Side-chain changes in a nanobody against a bacterial PAS domain-containing protein

The target is a bacterial PAS domain-containing protein: MPKQSMEQHHEEVVKGIAEQLKPVLEKSPQAIYVYLDDVHKICNKIFADMLGYGSVKEWVEMEAPLSDVIEEDQGNVIAAYENASEKMIASEIGVRVKNVKSGKIIKTRMILAPIAYSGHIFVMHFISRV

The starting nanobody, numbered sequentially like the target, is: QLQLQESGPGLVKPSETLSLTCTVSGGSVNRYFAILSWIRQPPGKGLEWIGHIINSVYTNYNPSLKNRVTISVDTSKNQFSLKLSSVTAADTAVYYCARRNLANPEFESRGQGTLVTVSS

Predicted starting complex, target first:
């Protein structure tokens, strides 16, 4: 009898939520991203384009996504994420991001909405220009 | 597997600065939303959270210690560090480093701990 390891169960959950969200990411008119764990994340093309990445893959593979948020705003993003992921508190915050291609600062409104999947909490980020 | 190992002097004189380094292997200290923490356990007492650094730049410290504590990250060495200034005998404890990620809160990796004694 295989005893499902914490790592194996985690991998199944990460694959599962990514598949569940795929149609939403592909069809949504809003920019969306989600962290799945410390090495996996997903977003839609609208989000990658907003930040100036050449593709979804390019953003998905970068290791320091908070670096796209201006330094003064990073603490607010971290606090909102912690409230969502630890306490299931949804919120809306203003966030200034830098387009990685042009260097321009974009003023955005970000909604953080926690969701539950297979006993894990994930945080949907919806981003719009203001 | 992500592993953490504490290193530093086991004996520190009163009024000096306690300095410890945590070396991380099997994963990067600079992963998004990584929470890199220091915790200690004084002899015969419970665990006391010292502080953490999130995303290599955002620090939170235990209010009772905050004016003496600095946590920092050296991404080139895949390490993070604790400095605790003006130590007294009350700072004698086993010190642990730990890593957690806000996106994966079920997993925490913790070092085995290192005893630091503050003594003349």
């Amino acid at each position: 009898m295989p005893k499902q390891s914490m790592e194996q169960h985690h991998e199944e959950v990460v694959k599962g939520i990514a598949e569940q969200l795929k149609p939403v990411l592909e069809k949504s008119p809003q920019a969306i991203y989600v962290y799945l764990d410390d090495v996996h994340k997903i977003c839609n093309k609208i989000f990658a384009d907003m930040l100036g990445y050449g593709s979804v893959k390019e953003w998905v593979e970068m290791e320091a996504p908070l670096s796209d948020v201006i330094e003064e705003d990073q603490g607010n993003v971290i606090a909102a994420y912690e409230n969502a992921s630890e306490k299931m508190i949804a919120s809306e915050i203003g966030v200034r991001v830098k387009n990685v291609k042009s260097g321009k600062i974009i003023k955005t409104r970000m909604i953080l909405a926690p969701i539950a999947y297979s006993g894990h909490i994930f945080v949907m980020h919806f981003i719009s220009r203001v | 597997q992500l592993q953490l190992q504490e290193s530093g002097p086991g004996l520190v004189k009163p009024s000096e600065t306690l300095s410890l380094t945590c070396t991380v292997s099997g994963g990067s200290v600079n992963r998004y939303f990584a929470i890199l923490s220091w915790i200690r356990q004084p002899p015969g007492k419970g665990l006391e959270w010292i502080g953490h650094i999130i995303n290599s730049v955002y620090t939170n410290y235990n209010p009772s210690l905050k004016n003496r504590v600095t946590i920092s990250v050296d991404t080139s060495k895949n390490q993070f560090s604790l400095k605790l200034s003006s130590v007294t005998a009350a700072d004698t404890a086993v010190y642990y480093c730990a890593r957690r990620n806000l996106a994966n809160p079920e997993f925490e990796s913790r070092g085995q701990g290192t005893l630091v004694t503050v003594s003349s």

All structures and binding outcomes described here come from computation, and none has been measured.

The first variant combines Ile54→Ala in the binder's CDR2 with Asn104→Thr in CDR3. Ile54 rests on target Ile78, while Asn104 hydrogen-bonds to target His10 and touches Asp37. For this pair, the predicted binding verdict is unfavorable. The complex cannot be modelled confidently, so contacts offer no explanation, and the start remains the running best.

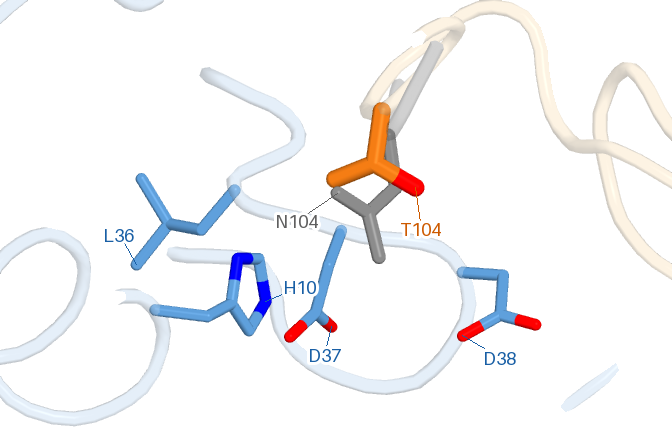
Asn104→Thr near target His10 and Asp37, with the old side chain gray, the new one orange and target residues blue. Each close-up shows one of several predicted models, with close polar atoms joined by dashes; a bond that most other predictions lack is treated as absent in the text.

Tyr58→Arg in CDR2 is next paired with Asn104→Phe. Tyr58 lies along the target helix at Gln74, Gly75 and Ile78 and bonds to the Glu71 backbone. With these changes, modelled binding gets better, and both are kept. Arg58 forms a salt bridge with target Glu82, while Phe104 reaches target His10, Val13, Val14, Asp37, His120 and Phe122. Either charge pairing or burial of this partly nonpolar patch could account for the gain.

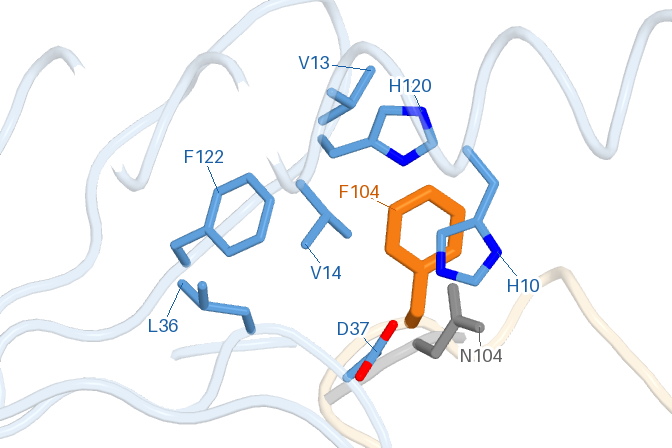
Asn104→Phe among target His10, Val13, Val14, His120 and Phe122.

Ile54→Val and Phe104→Ser shorten the side chain on target Ile78 and remove that ring. Computed affinity shows no real departure from the running best, which stands. Val54 still meets Ile78, and Ser104 bonds to the backbone of target Asp38. New hydrogen bonds, including others from binder Tyr32 and Asn101, may offset the lost burial.

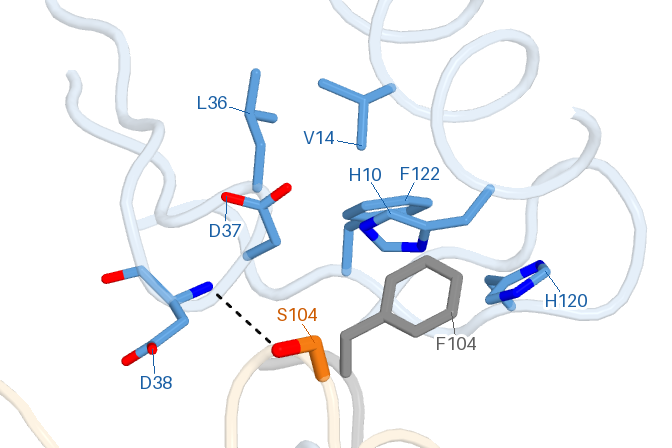
Phe104→Ser beside target His10, Asp37 and Asp38.

Phe33→Met in CDR1 and Ile54→Phe alter two neighbors of target Ile78, with Phe33 also touching target Tyr35 and Tyr81. The modelled complex seems about as tightly bound, and neither change is kept. Met33 gives up Ile78 while Phe54 adds target Tyr81 and Glu82, plausibly an even trade.

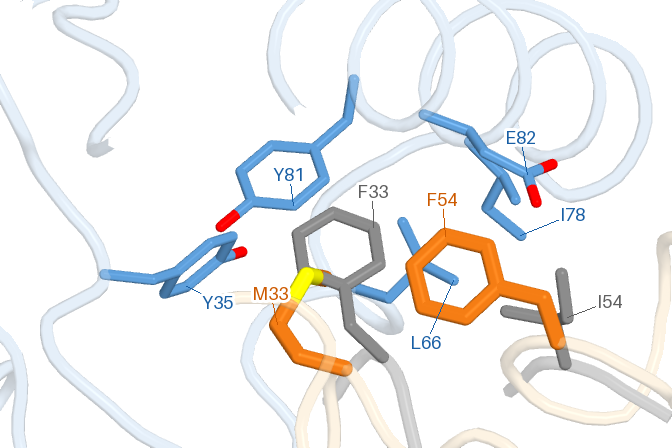
Phe33→Met and Ile54→Phe with target Tyr35, Ile78, Tyr81 and Glu82.

Asn101→Tyr replaces a CDR3 residue lying against target Asp37 and Asp38, and Phe104→Leu replaces the ring on the target's His10 patch. After these changes, the binder is predicted to show a large loss in affinity. No reliable structure emerges to explain it, although tyrosine may be too bulky beside the acidic loop.

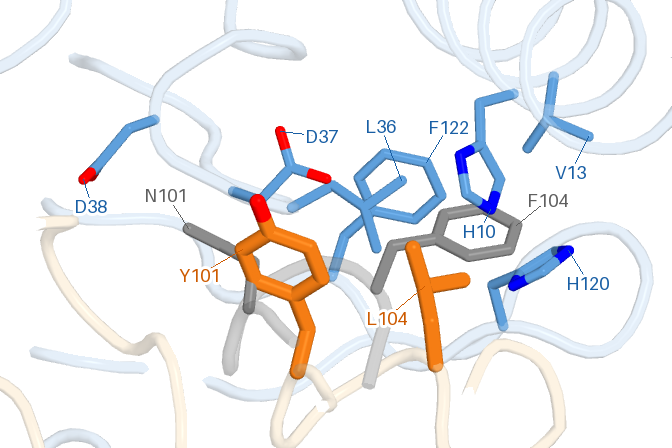
Phe104→Leu and Asn101→Tyr near target His10, Asp37 and Asp38.

Tyr32→Arg in CDR1 comes with Ala103→Leu in CDR3. Tyr32 contacts target Tyr35, Asp37, Asp38, Lys41 and Pro65, whereas Ala103 only grazes target Leu36, Tyr81 and Ile121. One would expect this variant to bind far more weakly than the running best. Its placement is uncertain, so lost aromatic contact and crowding are only conjectures.

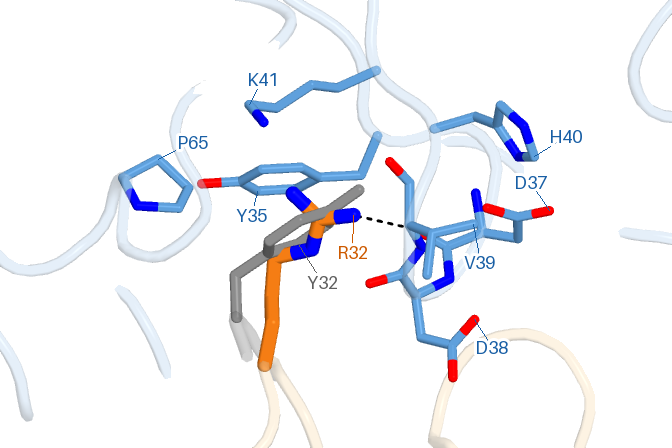
Tyr32→Arg with target Tyr35, Asp38, Lys41 and Pro65.

Arg31→Gly in CDR1 accompanies Asn55→Ser in CDR2. Arg31 makes a salt bridge with target Asp38, and Asn55 touches target Leu66. Here the predicted verdict is favorable, and both changes carry forward. Gly31 hardly reaches Asp38, but binder Tyr32 gains a backbone hydrogen bond to it. Ser55 meets target Ile78, and binder Gln1 reaches target Lys3 and Glu7. A small residue at position 31 may let CDR1 settle closer.

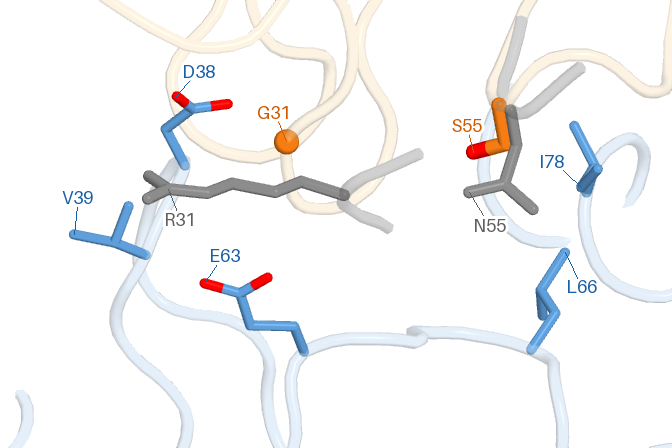
Arg31→Gly and Asn55→Ser with target Asp38, Leu66 and Ile78.

Tyr32→Trp and Phe104→Met exchange two aromatic residues. Tyr32 now hydrogen-bonds to target Asp38, Lys41 and Met62, and Phe104 covers target His10, Val13, Val14 and His120. Predicted binding gets worse. Trp32 trades those bonds for one to the target's Asp37 backbone, and Met104 misses both valines. Either loss could matter.

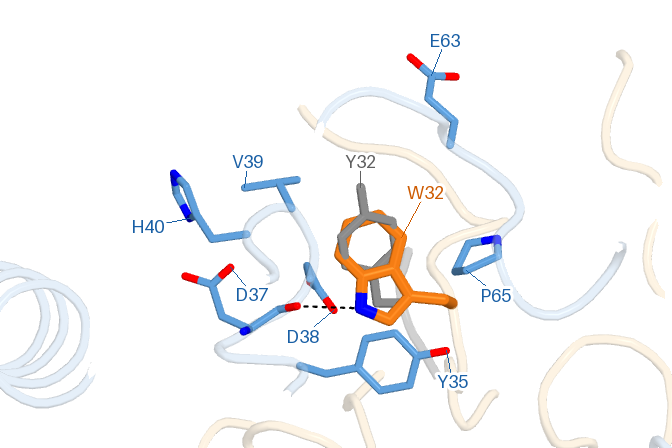
Tyr32→Trp near target Tyr35, Asp37 and Pro65.

Gly31→Arg restores the long side chain where glycine skims target Asp38, and Ile54→Leu reshapes a contact with target Ile78 and Glu82. Computed affinity declines from the running best. Leu54 keeps both partners, but Arg31 touches target Asp38 and Val39 without a salt bridge, and binder Tyr32 loses its bonds to target Asp38 and Lys41. Bulk at position 31 may unsettle its neighbor.

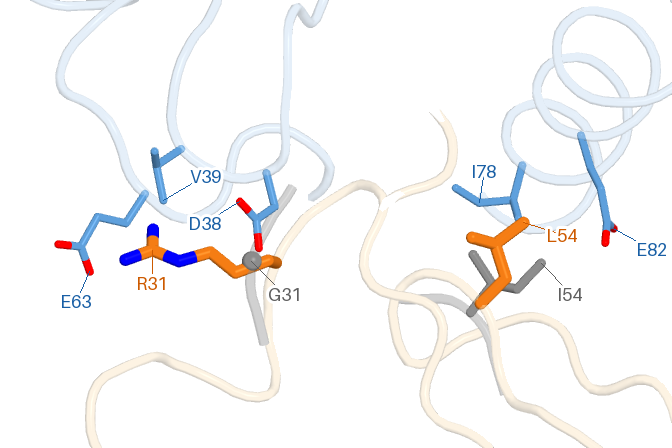
Ile54→Leu and Gly31→Arg with target Asp38, Val39, Ile78 and Glu82.

Gly31→Tyr and Tyr32→Val move the ring one place back, from its broad contact around target Tyr35, Lys41 and Pro65 to a position just brushing Asp38. The modelled complex seems more loosely bound. Tyr31 bonds to the target backbone from Asp37 to Val39, but Val32 retains only Tyr35 and Pro65. The new bonds apparently cannot replace a tyrosine at position 32.

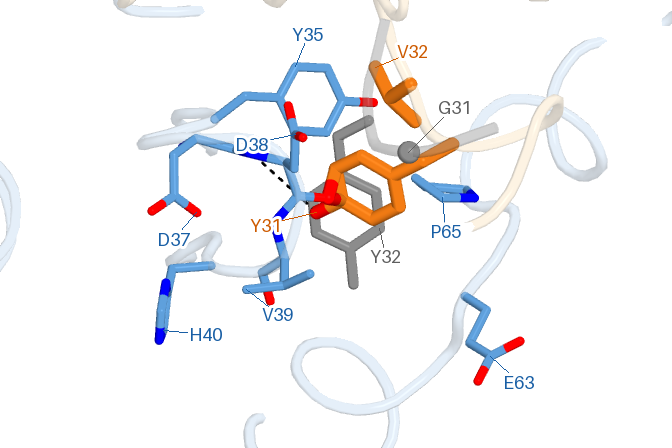
Tyr32→Val and Gly31→Tyr near target Tyr35, Asp38, Val39 and Pro65.

Phe33→Trp enlarges a ring touching target Tyr35, Leu66, Ile78 and Tyr81, while Leu102→Asn alters a CDR3 residue against target Tyr81, Glu82 and Glu86. The binder is predicted to lose affinity relative to the running best. Trp33 leaves Leu66 and Ile78, and Asn102 bonds to target Ser85 but leaves both glutamates. Poorer coverage of this helix is a plausible cause.

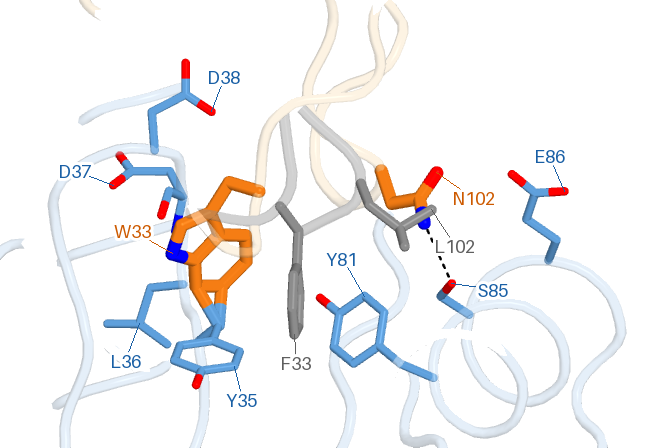
Phe33→Trp and Leu102→Asn with target Tyr35, Tyr81, Ser85 and Glu86.

Gly31→His adds a ring where glycine just reaches target Asp38, and Arg58→Tyr replaces the salt-bridge partner of target Glu82. This variant would be expected to bind much more weakly. Tyr58 lies on target Gly75, Ile78 and Ala79 without the bridge. His31 bonds to the Asp38 backbone while binder Tyr32 loses its hold there, so disturbance of CDR1 may compound the lost charge pair.

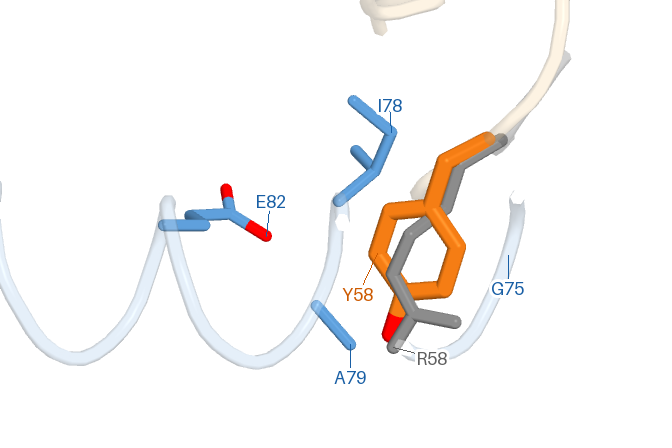
Arg58→Tyr beside target Gly75, Ile78, Ala79 and Glu82.

Tyr32→Gln and Asn101→Lys replace two residues that hydrogen-bond to target Asp38, the tyrosine through its backbone. The computed verdict is unfavorable. Gln32 shifts to target Ala64, Pro65 and Leu66, and Lys101 touches Asp38 without a hydrogen bond or salt bridge. Opposite charge seems not to make up for the lost ring and bonding geometry.

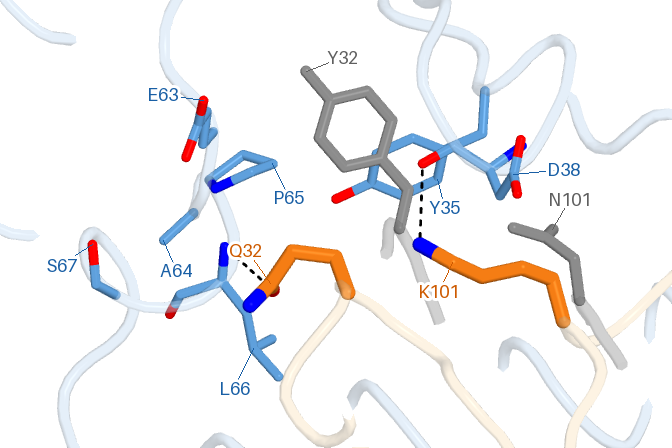
Tyr32→Gln and Asn101→Lys with target Asp38, Ala64, Pro65 and Leu66.

Val57→Asn changes a CDR2 contact with target Ile78, and Ala103→Val enlarges one with target Tyr35 and Asp37. Predicted binding stays about where it was, and neither change is adopted. Asn57 still meets Ile78, and Val103 adds target Leu36 and Tyr81, suggesting some tolerance at both positions.

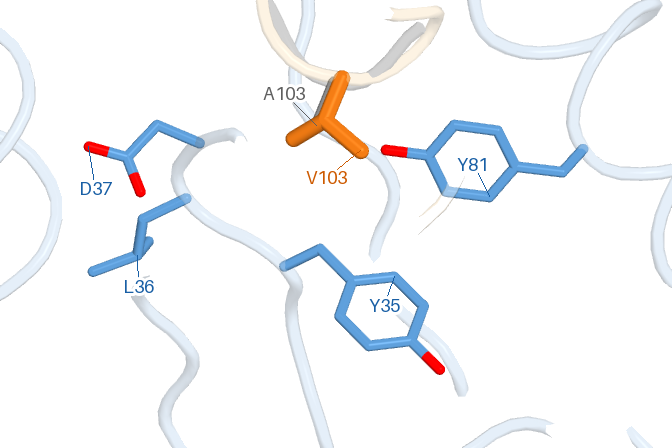
Ala103→Val among target Tyr35, Leu36, Asp37 and Tyr81.

Gly31→His, at the edge of target Asp38, is now paired with Phe104→Asn, which removes the ring from target His10, Val13, Val14 and His120. Modelled affinity falls below that of the running best. Asn104 keeps only His10, and His31 again bonds to the Asp38 backbone as binder Tyr32 loses its own bond. Both effects may contribute.

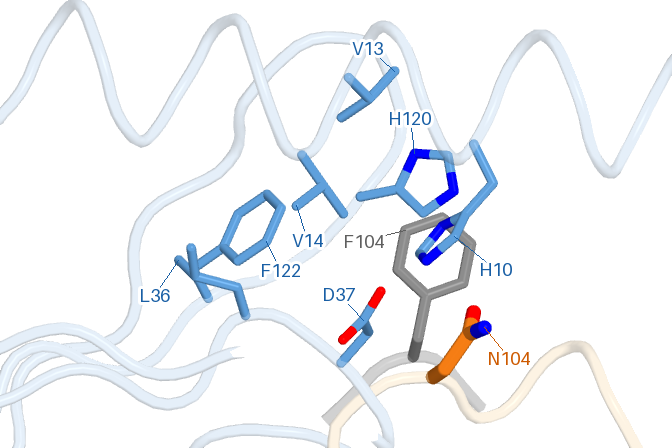
Phe104→Asn near target His10, Val13, Val14 and His120.

Phe33→Gly removes the ring touching target Tyr35, Leu66, Ile78 and Tyr81, and Arg58→Tyr removes the charge paired with target Glu82. The modelled complex seems more tightly bound and becomes the running best. Gly33 makes little contact, and Tyr58 rests on target Ile78 and Ala79. Binder Tyr32, however, leaves target Asp38, reaches Leu66 and Ile78, and hydrogen-bonds to target Tyr33. It probably occupies space that Phe33 has vacated, although the two changes are not tested separately.

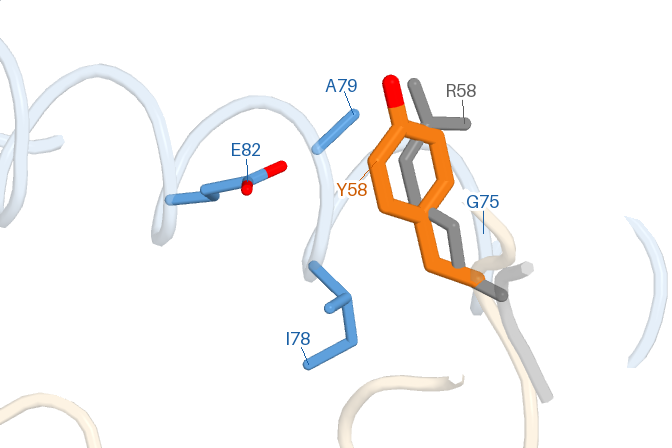
Arg58→Tyr with target Gly75, Ile78, Ala79 and Glu82.

Gly31→Ala and Ile35→Val both fall in CDR1. Gly31 grazes target Asp38 and Pro65, while Ile35 has no persistent target contact. The binder is predicted to gain affinity over the running best, and both changes stay. Ala31 sits against Asp38, and Val35 remains off the interface. The added methyl may improve the fit, though an indirect effect of Val35 is also possible.

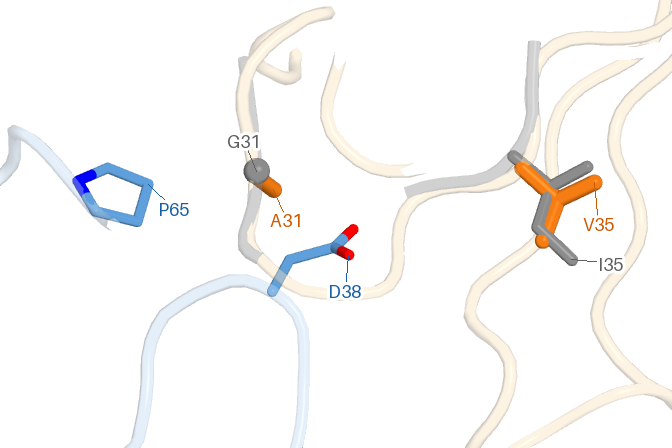
Gly31→Ala and Ile35→Val with target Asp38 and Pro65.

Tyr32→Phe is combined with Phe104→Asn. Tyr32 now hydrogen-bonds to target Tyr33 and His125, and Phe104 spans the target's His10 patch. One would expect this variant to bind far more weakly. Phe32 keeps nonpolar contacts but, lacking the hydroxyl, makes neither bond, and Asn104 touches only target Asp37. Weakening both sites together probably explains the size of the drop.

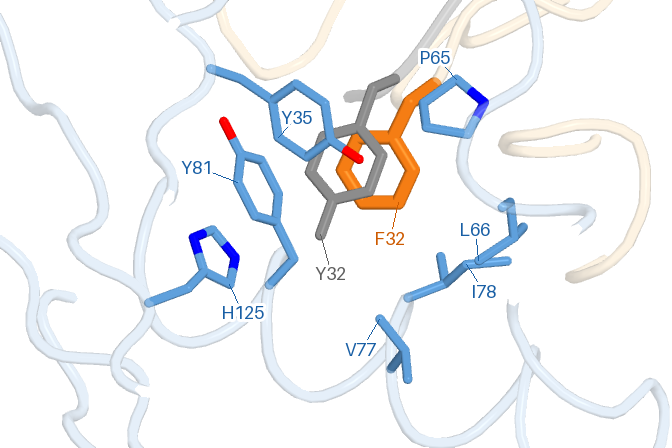
Tyr32→Phe among target Tyr35, Leu66, Val77, Tyr81 and His125.

The best design overall differs from the start by Arg31→Ala, Phe33→Gly, Ile35→Val, Asn55→Ser and Asn104→Phe. It is predicted to bind far better, with a confidently modelled interface.

Its sequence is: QLQLQESGPGLVKPSETLSLTCTVSGGSVNAYGAVLSWIRQPPGKGLEWIGHIISSVYTNYNPSLKNRVTISVDTSKNQFSLKLSSVTAADTAVYYCARRNLAFPEFESRGQGTLVTVSS

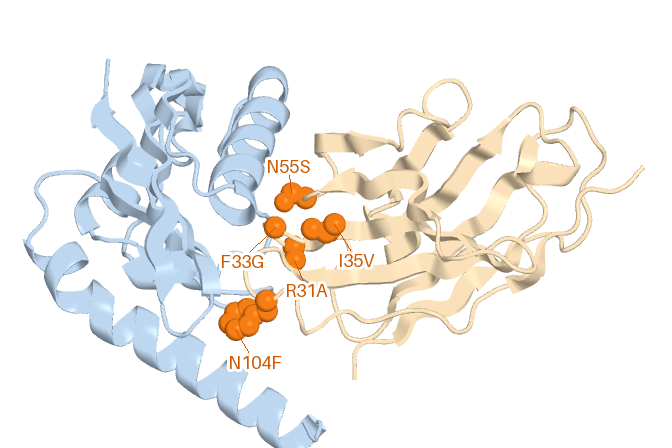
The whole final complex, with the target pale blue, the binder pale orange and side chains that differ from the start as orange spheres.

The predictions favor two aromatic anchors, though every variant pairs two changes and individual roles are therefore inferred. Binder position 32 suits tyrosine, whose ring lies among target Tyr35, Pro65, Leu66, Ile78 and Tyr81 while it hydrogen-bonds to target Tyr33 and His125. Small neighbors, alanine at 31 and glycine at 33, appear to give it room. Position 104 suits phenylalanine against target His10, Val13, Val14, His120 and Phe122, although serine holds level in one pairing.

Around these anchors, the favored binder covers target Ile78 with Ile54, Ser55, Val57 and Tyr58, and lays nonpolar Leu102 on the same helix. Binder Arg99 and Asn101 engage target Asp38, and Arg100 pairs with target Glu86, whereas salt bridges from positions 31 and 58 are dispensable. The predictions argue against replacing Tyr32, placing large side chains at 31 or 101, or making 102 polar while enlarging 33.